Interviewer: The target is a non-specific serine/threonine protein kinase from Fusobacterium, or possibly one domain of it: MNKANISKIIKVLKDDYRSYVCVFKVDGDNKKYVYKESREKNTRKWQKFLNFFRGSESKREYYQMKKINSLGLKTAKPVFYDKNYLIYEYIEGNKPTIDDIDLVVKELQKIHSMGYLHGDSHIDNFLITPDKEIYIIDSKFQKNKYGKFGQIFEMMYLEDSVGIEINYDKKSFYYKGAMLLRKYLTFFQN

The starting design is a 66-residue minibinder: MSELEAAEKFLKGMIKLIENSIEARENSGDNSPKNRRLIRHLKDLKKEVKRALREVRRLLREEAAQ

Co-folded model of the target and the binder:
Amino acid sequence: MNKANISKIIKVLKDDYRSYVCVFKVDGDNKKYVYKESREKNTRKWQKFLNFFRGSESKREYYQMKKINSLGLKTAKPVFYDKNYLIYEYIEGNKPTIDDIDLVVKELQKIHSMGYLHGDSHIDNFLITPDKEIYIIDSKFQKNKYGKFGQIFEMMYLEDSVGIEINYDKKSFYYKGAMLLRKYLTFFQN
Amino acid sequence: MSELEAAEKFLKGMIKLIENSIEARENSGDNSPKNRRLIRHLKDLKKEVKRALREVRRLLREEAAQ
Repeated sequence: MNKANISKIIKVLKDDYRSYVCVFKVDGDNKKYVYKESREKNTRKWQKFLNFFRGSESKREYYQMKKINSLGLKTAKPVFYDKNYLIYEYIEGNKPTIDDIDLVVKELQKIHSMGYLHGDSHIDNFLITPDKEIYIIDSKFQKNKYGKFGQIFEMMYLEDSVGIEINYDKKSFYYKGAMLLRKYLTFFQN
Repeated sequence: MSELEAAEKFLKGMIKLIENSIEARENSGDNSPKNRRLIRHLKDLKKEVKRALREVRRLLREEAAQ
């Protein structure tokens, strides 16, 4: 299945000069799918050259979703990619609430125990299903090259995004290092 | 590579990152009070990172002594 099979657009999630994202259906299938398109392809010759060596963003996201699923973690199931768009199955879920935070923390710990990072551990980059399963979305999924600093930084980032205290190691030098990195990054925000 | 060795490399990398930021600000020709405050904050942060690095190196020495 590719973009030529789109029969009904259910809703548009994003539509700007950088990207277009919608939820859609195809005839004869009750499942919802997501169409995600990049729109920056014709403005930068150097960007086209780099994409040749590292692959397109759509390809990277497709194989990232396959990798996450292969590890037994929950994310969207990828369906198809082309050079400027990606199709994957829609996740019937909601943004987690404060009541769900313990489940999100457990999922992030599971990722870390496998030697990986979410790569963008903001609360808005998780979904919770009616079955109370936590799904990873909008991840920059990667091997953890930073040891405990990487793990604690991701817990700190999640905590900041939720706005309530989360229980994790706040007494070690790893926490102090993560705080120092956060301080550095905030010097360059507004 | 052990967790402590990875931590040491991370903190050394942070020191270099901060040093490069300070150098860029000092060489900018910007003498504004805002830029001076940023340089001071970066220097203070460098001191904090150096303290953390000292702690990691102490733990590495203790590990090597066993």

How does it sit on the target?

Designer: The structures and outcomes here are all computed predictions, unverified by measurement. Two binder helices lie against a mostly helical, hydrophobic patch running from Tyr146 to Phe188, so any residue in that range is the target's. Binder Leu4, Ala7, Val56 and Leu59 gather around Phe173. In the middle, Phe10 and Met14 meet Leu181, and Glu48 forms a salt bridge with Lys183. At the far end, the helices cover Tyr184 and Phe187.

Interviewer: What does E3Y do, in the first helix?

Designer: It is expected to hurt. Glu3 only grazes target Lys148 and Tyr174, yet with a bulky, neutral tyrosine there, the binder has no reliable placement. Such faint contacts don't explain the loss.

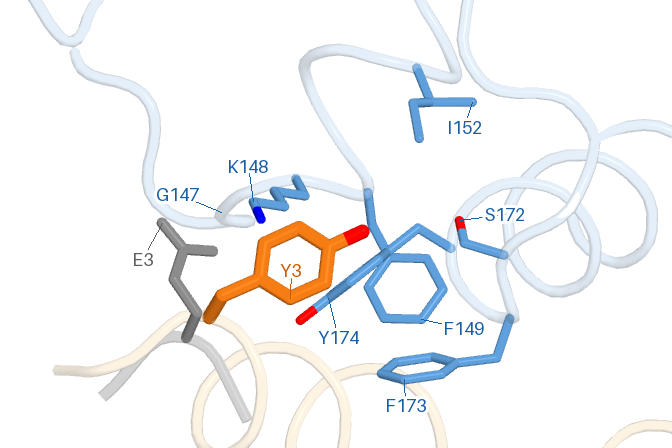
E3Y laid onto the earlier pose near target Lys148 and Tyr174, with the old side chain gray, the new one orange and target residues blue. Each close-up shows one of several predicted models, with close polar atoms joined by dashes; the text goes by what most predictions agree on, which may be fewer bonds.

Interviewer: And I18M, further along that helix?

Designer: The modelled interaction gets weaker. Ile18 rests against target Tyr184, while the methionine variant's pose is uncertain. A flexible chain may support that ring less well than a branched one.

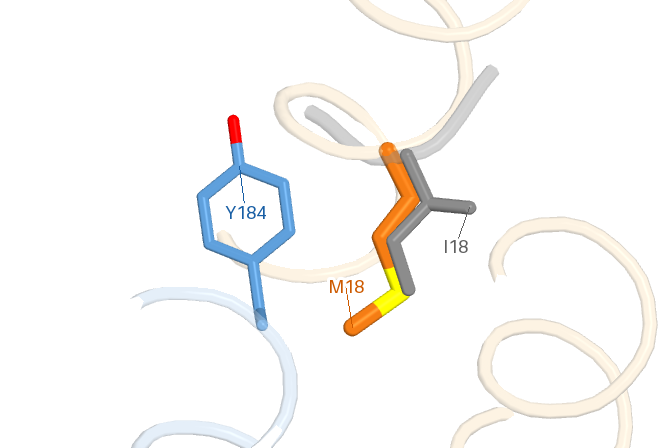
I18M beside target Tyr184.

Interviewer: What about E3Q+I18L+L38F?

Designer: That variant is predicted to bind more weakly. It alters the peripheral Glu3, the Ile18 contact with Tyr184, and Leu38, which meets Phe187 from the second helix. No dependable pose emerges, and the blame can't be assigned to one change.

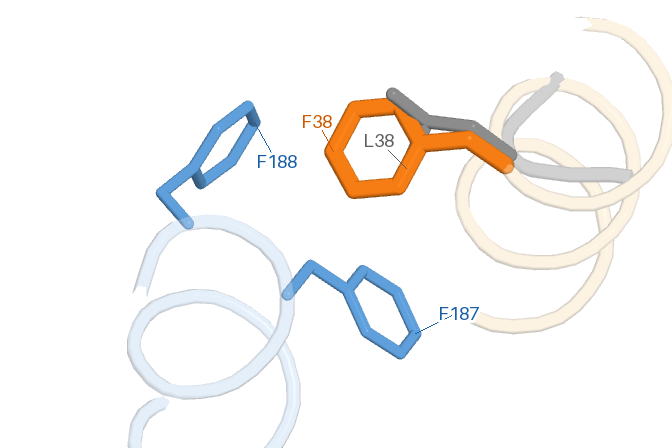
L38F laid onto the earlier pose, with target Phe187 and Phe188.

Interviewer: How does S2T+F10Y+H41K fare?

Designer: It is expected to enhance affinity, and becomes the current lead. In the first helix, Tyr10 keeps phenylalanine's contacts with Phe149 and Leu181, adds Tyr146 and Gly177, and hydrogen bonds to the Gly177 backbone. Loop position 2 has no lasting target contact either way, Lys41 meets Phe187 as histidine does, and Leu4 loses Phe173. The new hydroxyl is a plausible contributor, but the changes come together, so none can claim the credit.

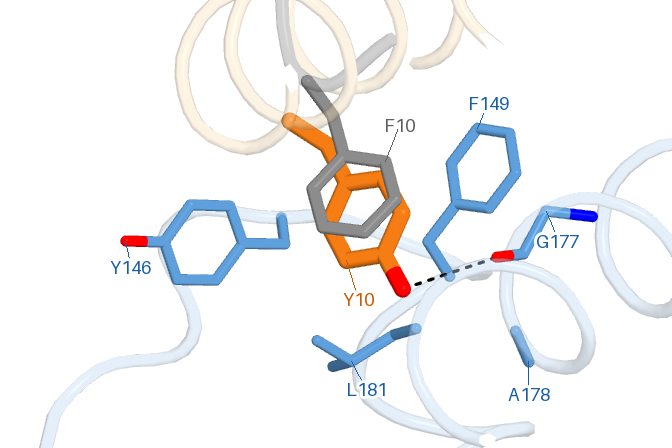
F10Y among target Tyr146, Phe149, Gly177 and Leu181.

Interviewer: From that lead, what happens with M14W?

Designer: It is predicted to diminish binding sharply. Met14 lies against Leu180 and Leu181 in the middle of the interface, and the tryptophan variant can't be placed with confidence. A large, rigid ring probably doesn't fit where methionine can bend.

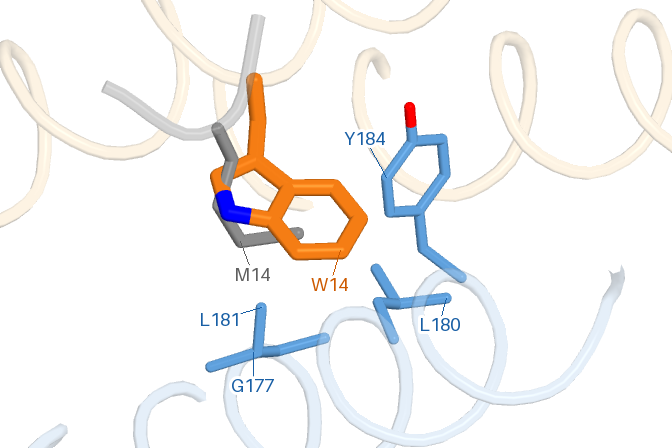
M14W with target Gly177, Leu180, Leu181 and Tyr184.

Interviewer: And Y10W?

Designer: The modelled interaction gets stronger, so Trp10 is carried forward. It touches the same target residues as tyrosine and retains the hydrogen bond to the Gly177 backbone, which its ring NH can donate. The broader ring may fill this site more completely. Nearby, Glu3 gains contact with Phe173 and a hydrogen bond to its backbone, Leu4 regains Phe173, and Ala7 loses Phe149.

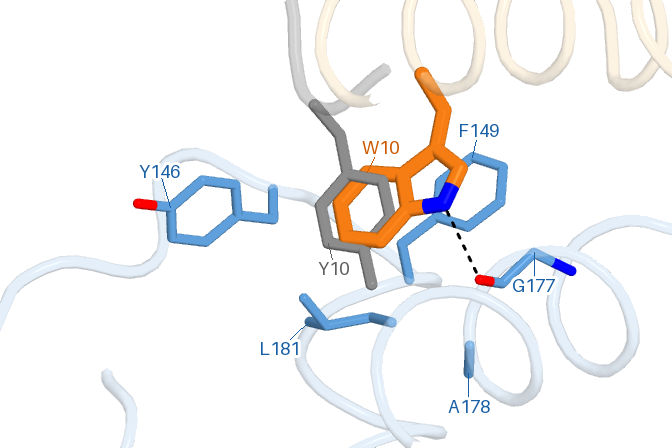
Y10W among target Tyr146, Phe149, Gly177 and Leu181.

Interviewer: What does E3N do in that setting?

Designer: It is expected to reduce affinity. Asn3 stays against Tyr174 and hydrogen bonds to it, but gives up glutamate's contact and backbone bond with Phe173. Leu4 and Leu59 lose Phe173 too. The new bond apparently doesn't make up for the looser grip around that ring.

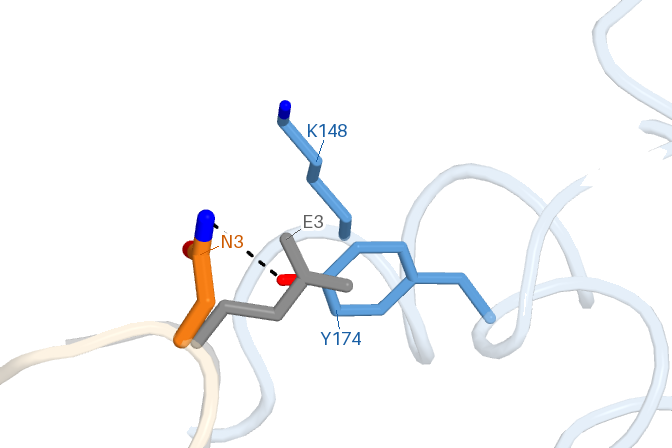
E3N near target Lys148 and Tyr174, with the old binder laid onto the new pose.

Interviewer: How about L11F, also in the first helix?

Designer: This variant is predicted to bind more tightly, and takes over as the current lead. Leu11 only brushes Leu180, whereas Phe11 settles against Phe173, Lys176, Gly177 and Leu180. Glycine has no side chain, so it likely leaves a hollow on the target helix that the longer, flat ring can cover. Binder Glu55 also comes into contact with Phe173.

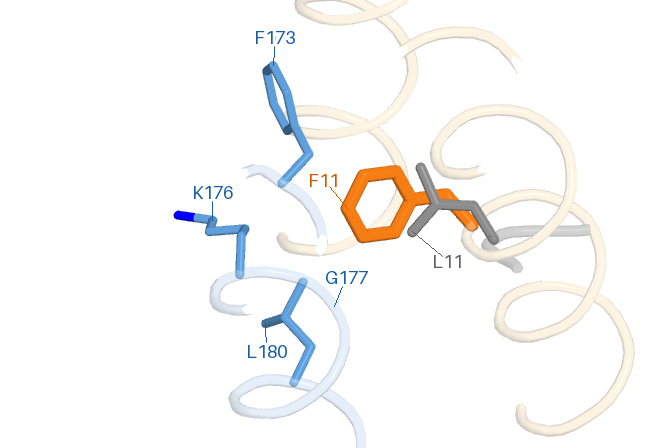
L11F with target Phe173, Lys176, Gly177 and Leu180.

Interviewer: In the second helix, what comes of L45V?

Designer: Predicted binding is about the same, so Leu45 stays. The shorter valine keeps Lys183 and Phe187 but no longer reaches Tyr184. Elsewhere, Phe11 loses Leu180 while Glu48 adds packing against Lys183, shifts that may offset each other.

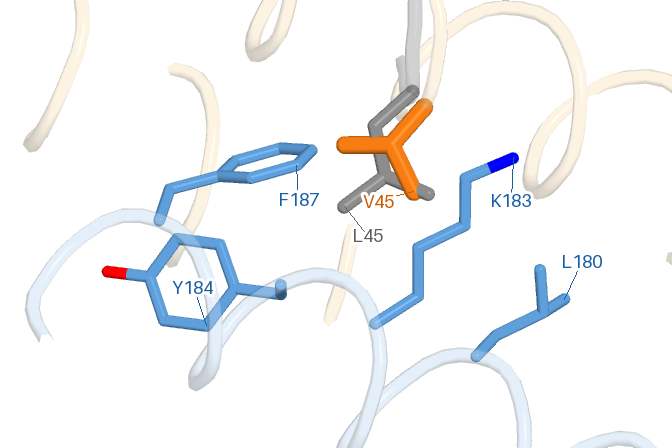
L45V with target Leu180, Lys183, Tyr184 and Phe187.

Interviewer: And A7I, in the first?

Designer: That change is expected to hurt. Ala7 touches Phe173, and isoleucine extends to Phe149 and Tyr174 as well. However, Glu3 leaves Ser172 and Phe173, trading its backbone hydrogen bond for a salt bridge with Lys148 and a bond to Tyr174. The added bulk may displace Glu3 from a better arrangement, so extra contacts need not mean a better fit.

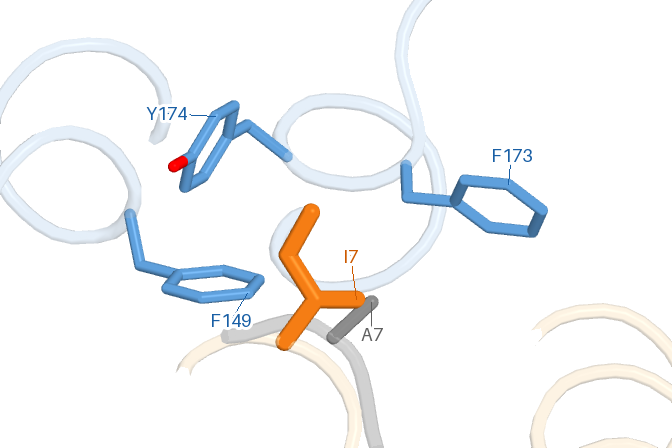
A7I with target Phe149, Phe173 and Tyr174.

Interviewer: What is the outcome for F11S+K41M+E48D?

Designer: The modelled interaction gets far weaker, with no trustworthy pose. Serine removes the ring lying over Gly177, methionine removes the charge beside Phe187, and aspartate shortens the side chain that reaches Leu180 and pairs with Lys183. Losing the ring is a reasonable suspect, though the effects can't be separated.

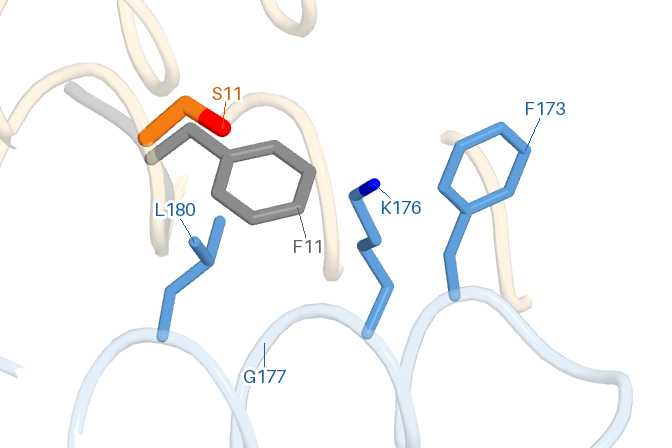
F11S laid onto the earlier pose, with target Phe173, Lys176, Gly177 and Leu180.

Interviewer: What about K41W?

Designer: Expected affinity hardly moves, and the current lead keeps lysine. From the second helix, Lys41 touches Phe187, and tryptophan adds Lys183 and Tyr184. Meanwhile, Leu38 and Leu42 lose the contact they have with Phe188 in the lead, which may cancel any gain.

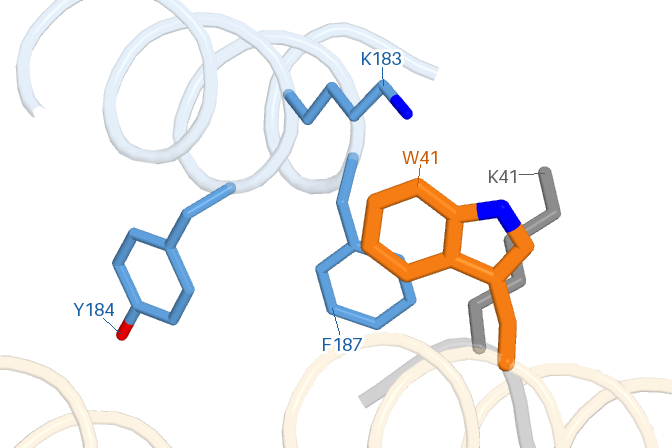
K41W with target Lys183, Tyr184 and Phe187.

Interviewer: And L59D, near the end of that helix?

Designer: It is expected neither to help nor to hurt, and isn't kept. Leu59 leans on Phe173, which aspartate scarcely reaches. That contact seems dispensable, perhaps because it lies at the rim, where a charge can stay in water.

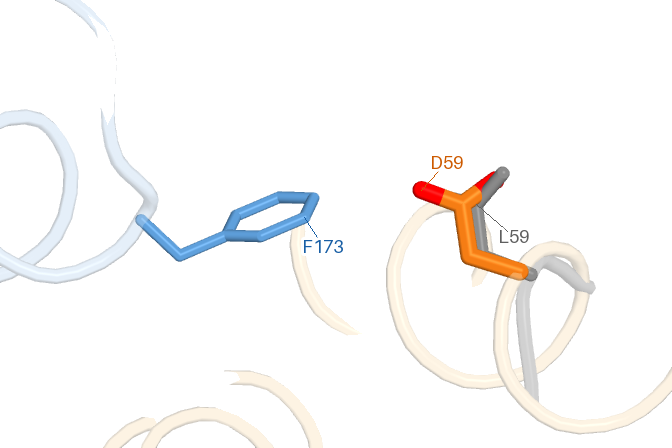
L59D beside target Phe173.

Interviewer: How does L42W compare?

Designer: The modelled interaction is essentially unchanged, so Leu42 remains. Both side chains meet Tyr184, Phe187 and Phe188, although with tryptophan the neighbouring Leu38 loses Phe188. There appears to be room for a large ring here, but no reward for it.

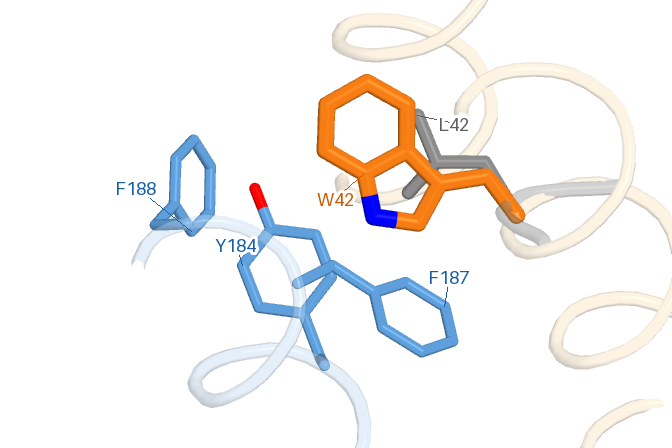
L42W with target Tyr184, Phe187 and Phe188.

Interviewer: What happens with E3Q+F11I+L42F?

Designer: It is predicted to bind far more weakly. Gln3 keeps Tyr174 but loses Ser172 and Phe173, including the backbone bond. Ile11 holds none of phenylalanine's contacts. Phe42 keeps leucine's partners, while Leu38 loses Phe188. The contacts point toward positions 3 and 11, without isolating either.

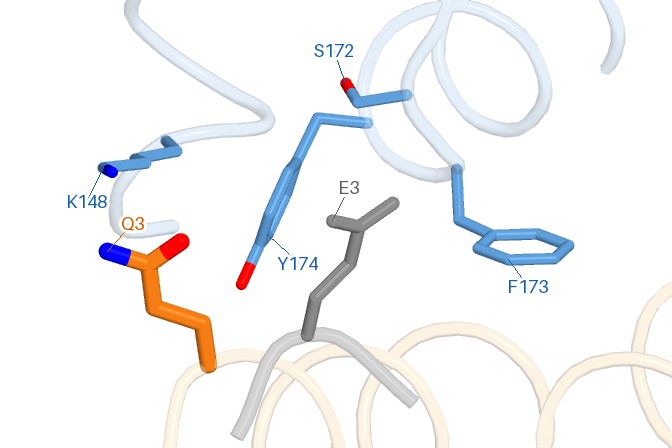
E3Q with target Lys148, Ser172, Phe173 and Tyr174.

Interviewer: And I18L on its own?

Designer: Predicted affinity stays about level, and Ile18 is retained. Leucine rests against Tyr184 just as isoleucine does. Set beside methionine, this suggests that either branched side chain serves, though the methionine comparison comes from the starting design.

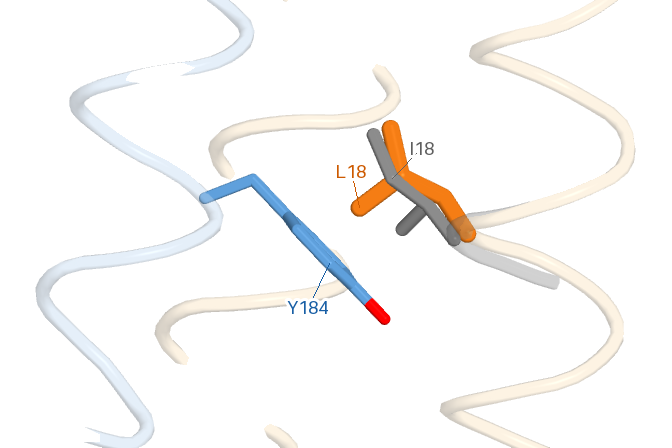
I18L beside target Tyr184.

Interviewer: Which design comes out best overall?

Designer: The one carrying S2T+F10W+L11F+H41K, which has a confidently modelled interface and is predicted to bind far more tightly than the start: MTELEAAEKWFKGMIKLIENSIEARENSGDNSPKNRRLIRKLKDLKKEVKRALREVRRLLREEAAQ

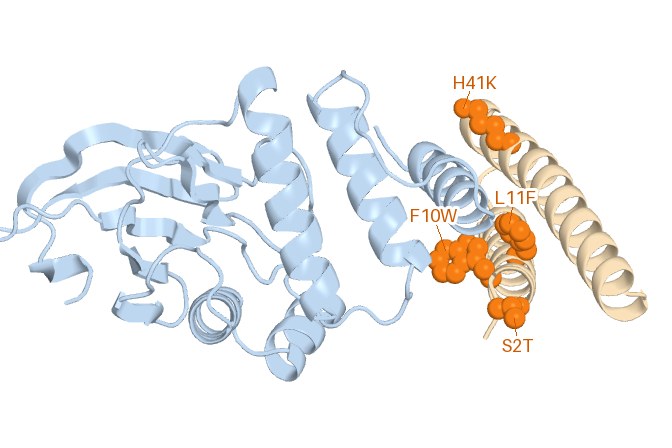
The whole final complex, with the target pale blue, the binder pale orange and the side chains of S2T+F10W+L11F+H41K as orange spheres.

Interviewer: So what does this target want from a binder?

Designer: The predictions favor aromatic rings around target Gly177: tryptophan at binder position 10, pairing a broad surface with a hydrogen bond to the target backbone, and phenylalanine at 11, spanning Phe173 to Leu180. Each is supported by a single change. Around them, the predictions prefer glutamate at 3, a small alanine at 7 and a pliable methionine at 14.

Toward Tyr184 and Phe187, they favor isoleucine or leucine at 18, while leucines suffice at 42 and 45. The best design also keeps Ser21's hydrogen bond to Tyr184 and Glu48's salt bridge to Lys183, though neither is examined alone. Positions 41, 42, 45 and 59 each tolerate a substitution with no expected gain. The things to avoid are extra bulk at 7 or 14, methionine at 18, replacing Glu3, and giving up the ring at 11.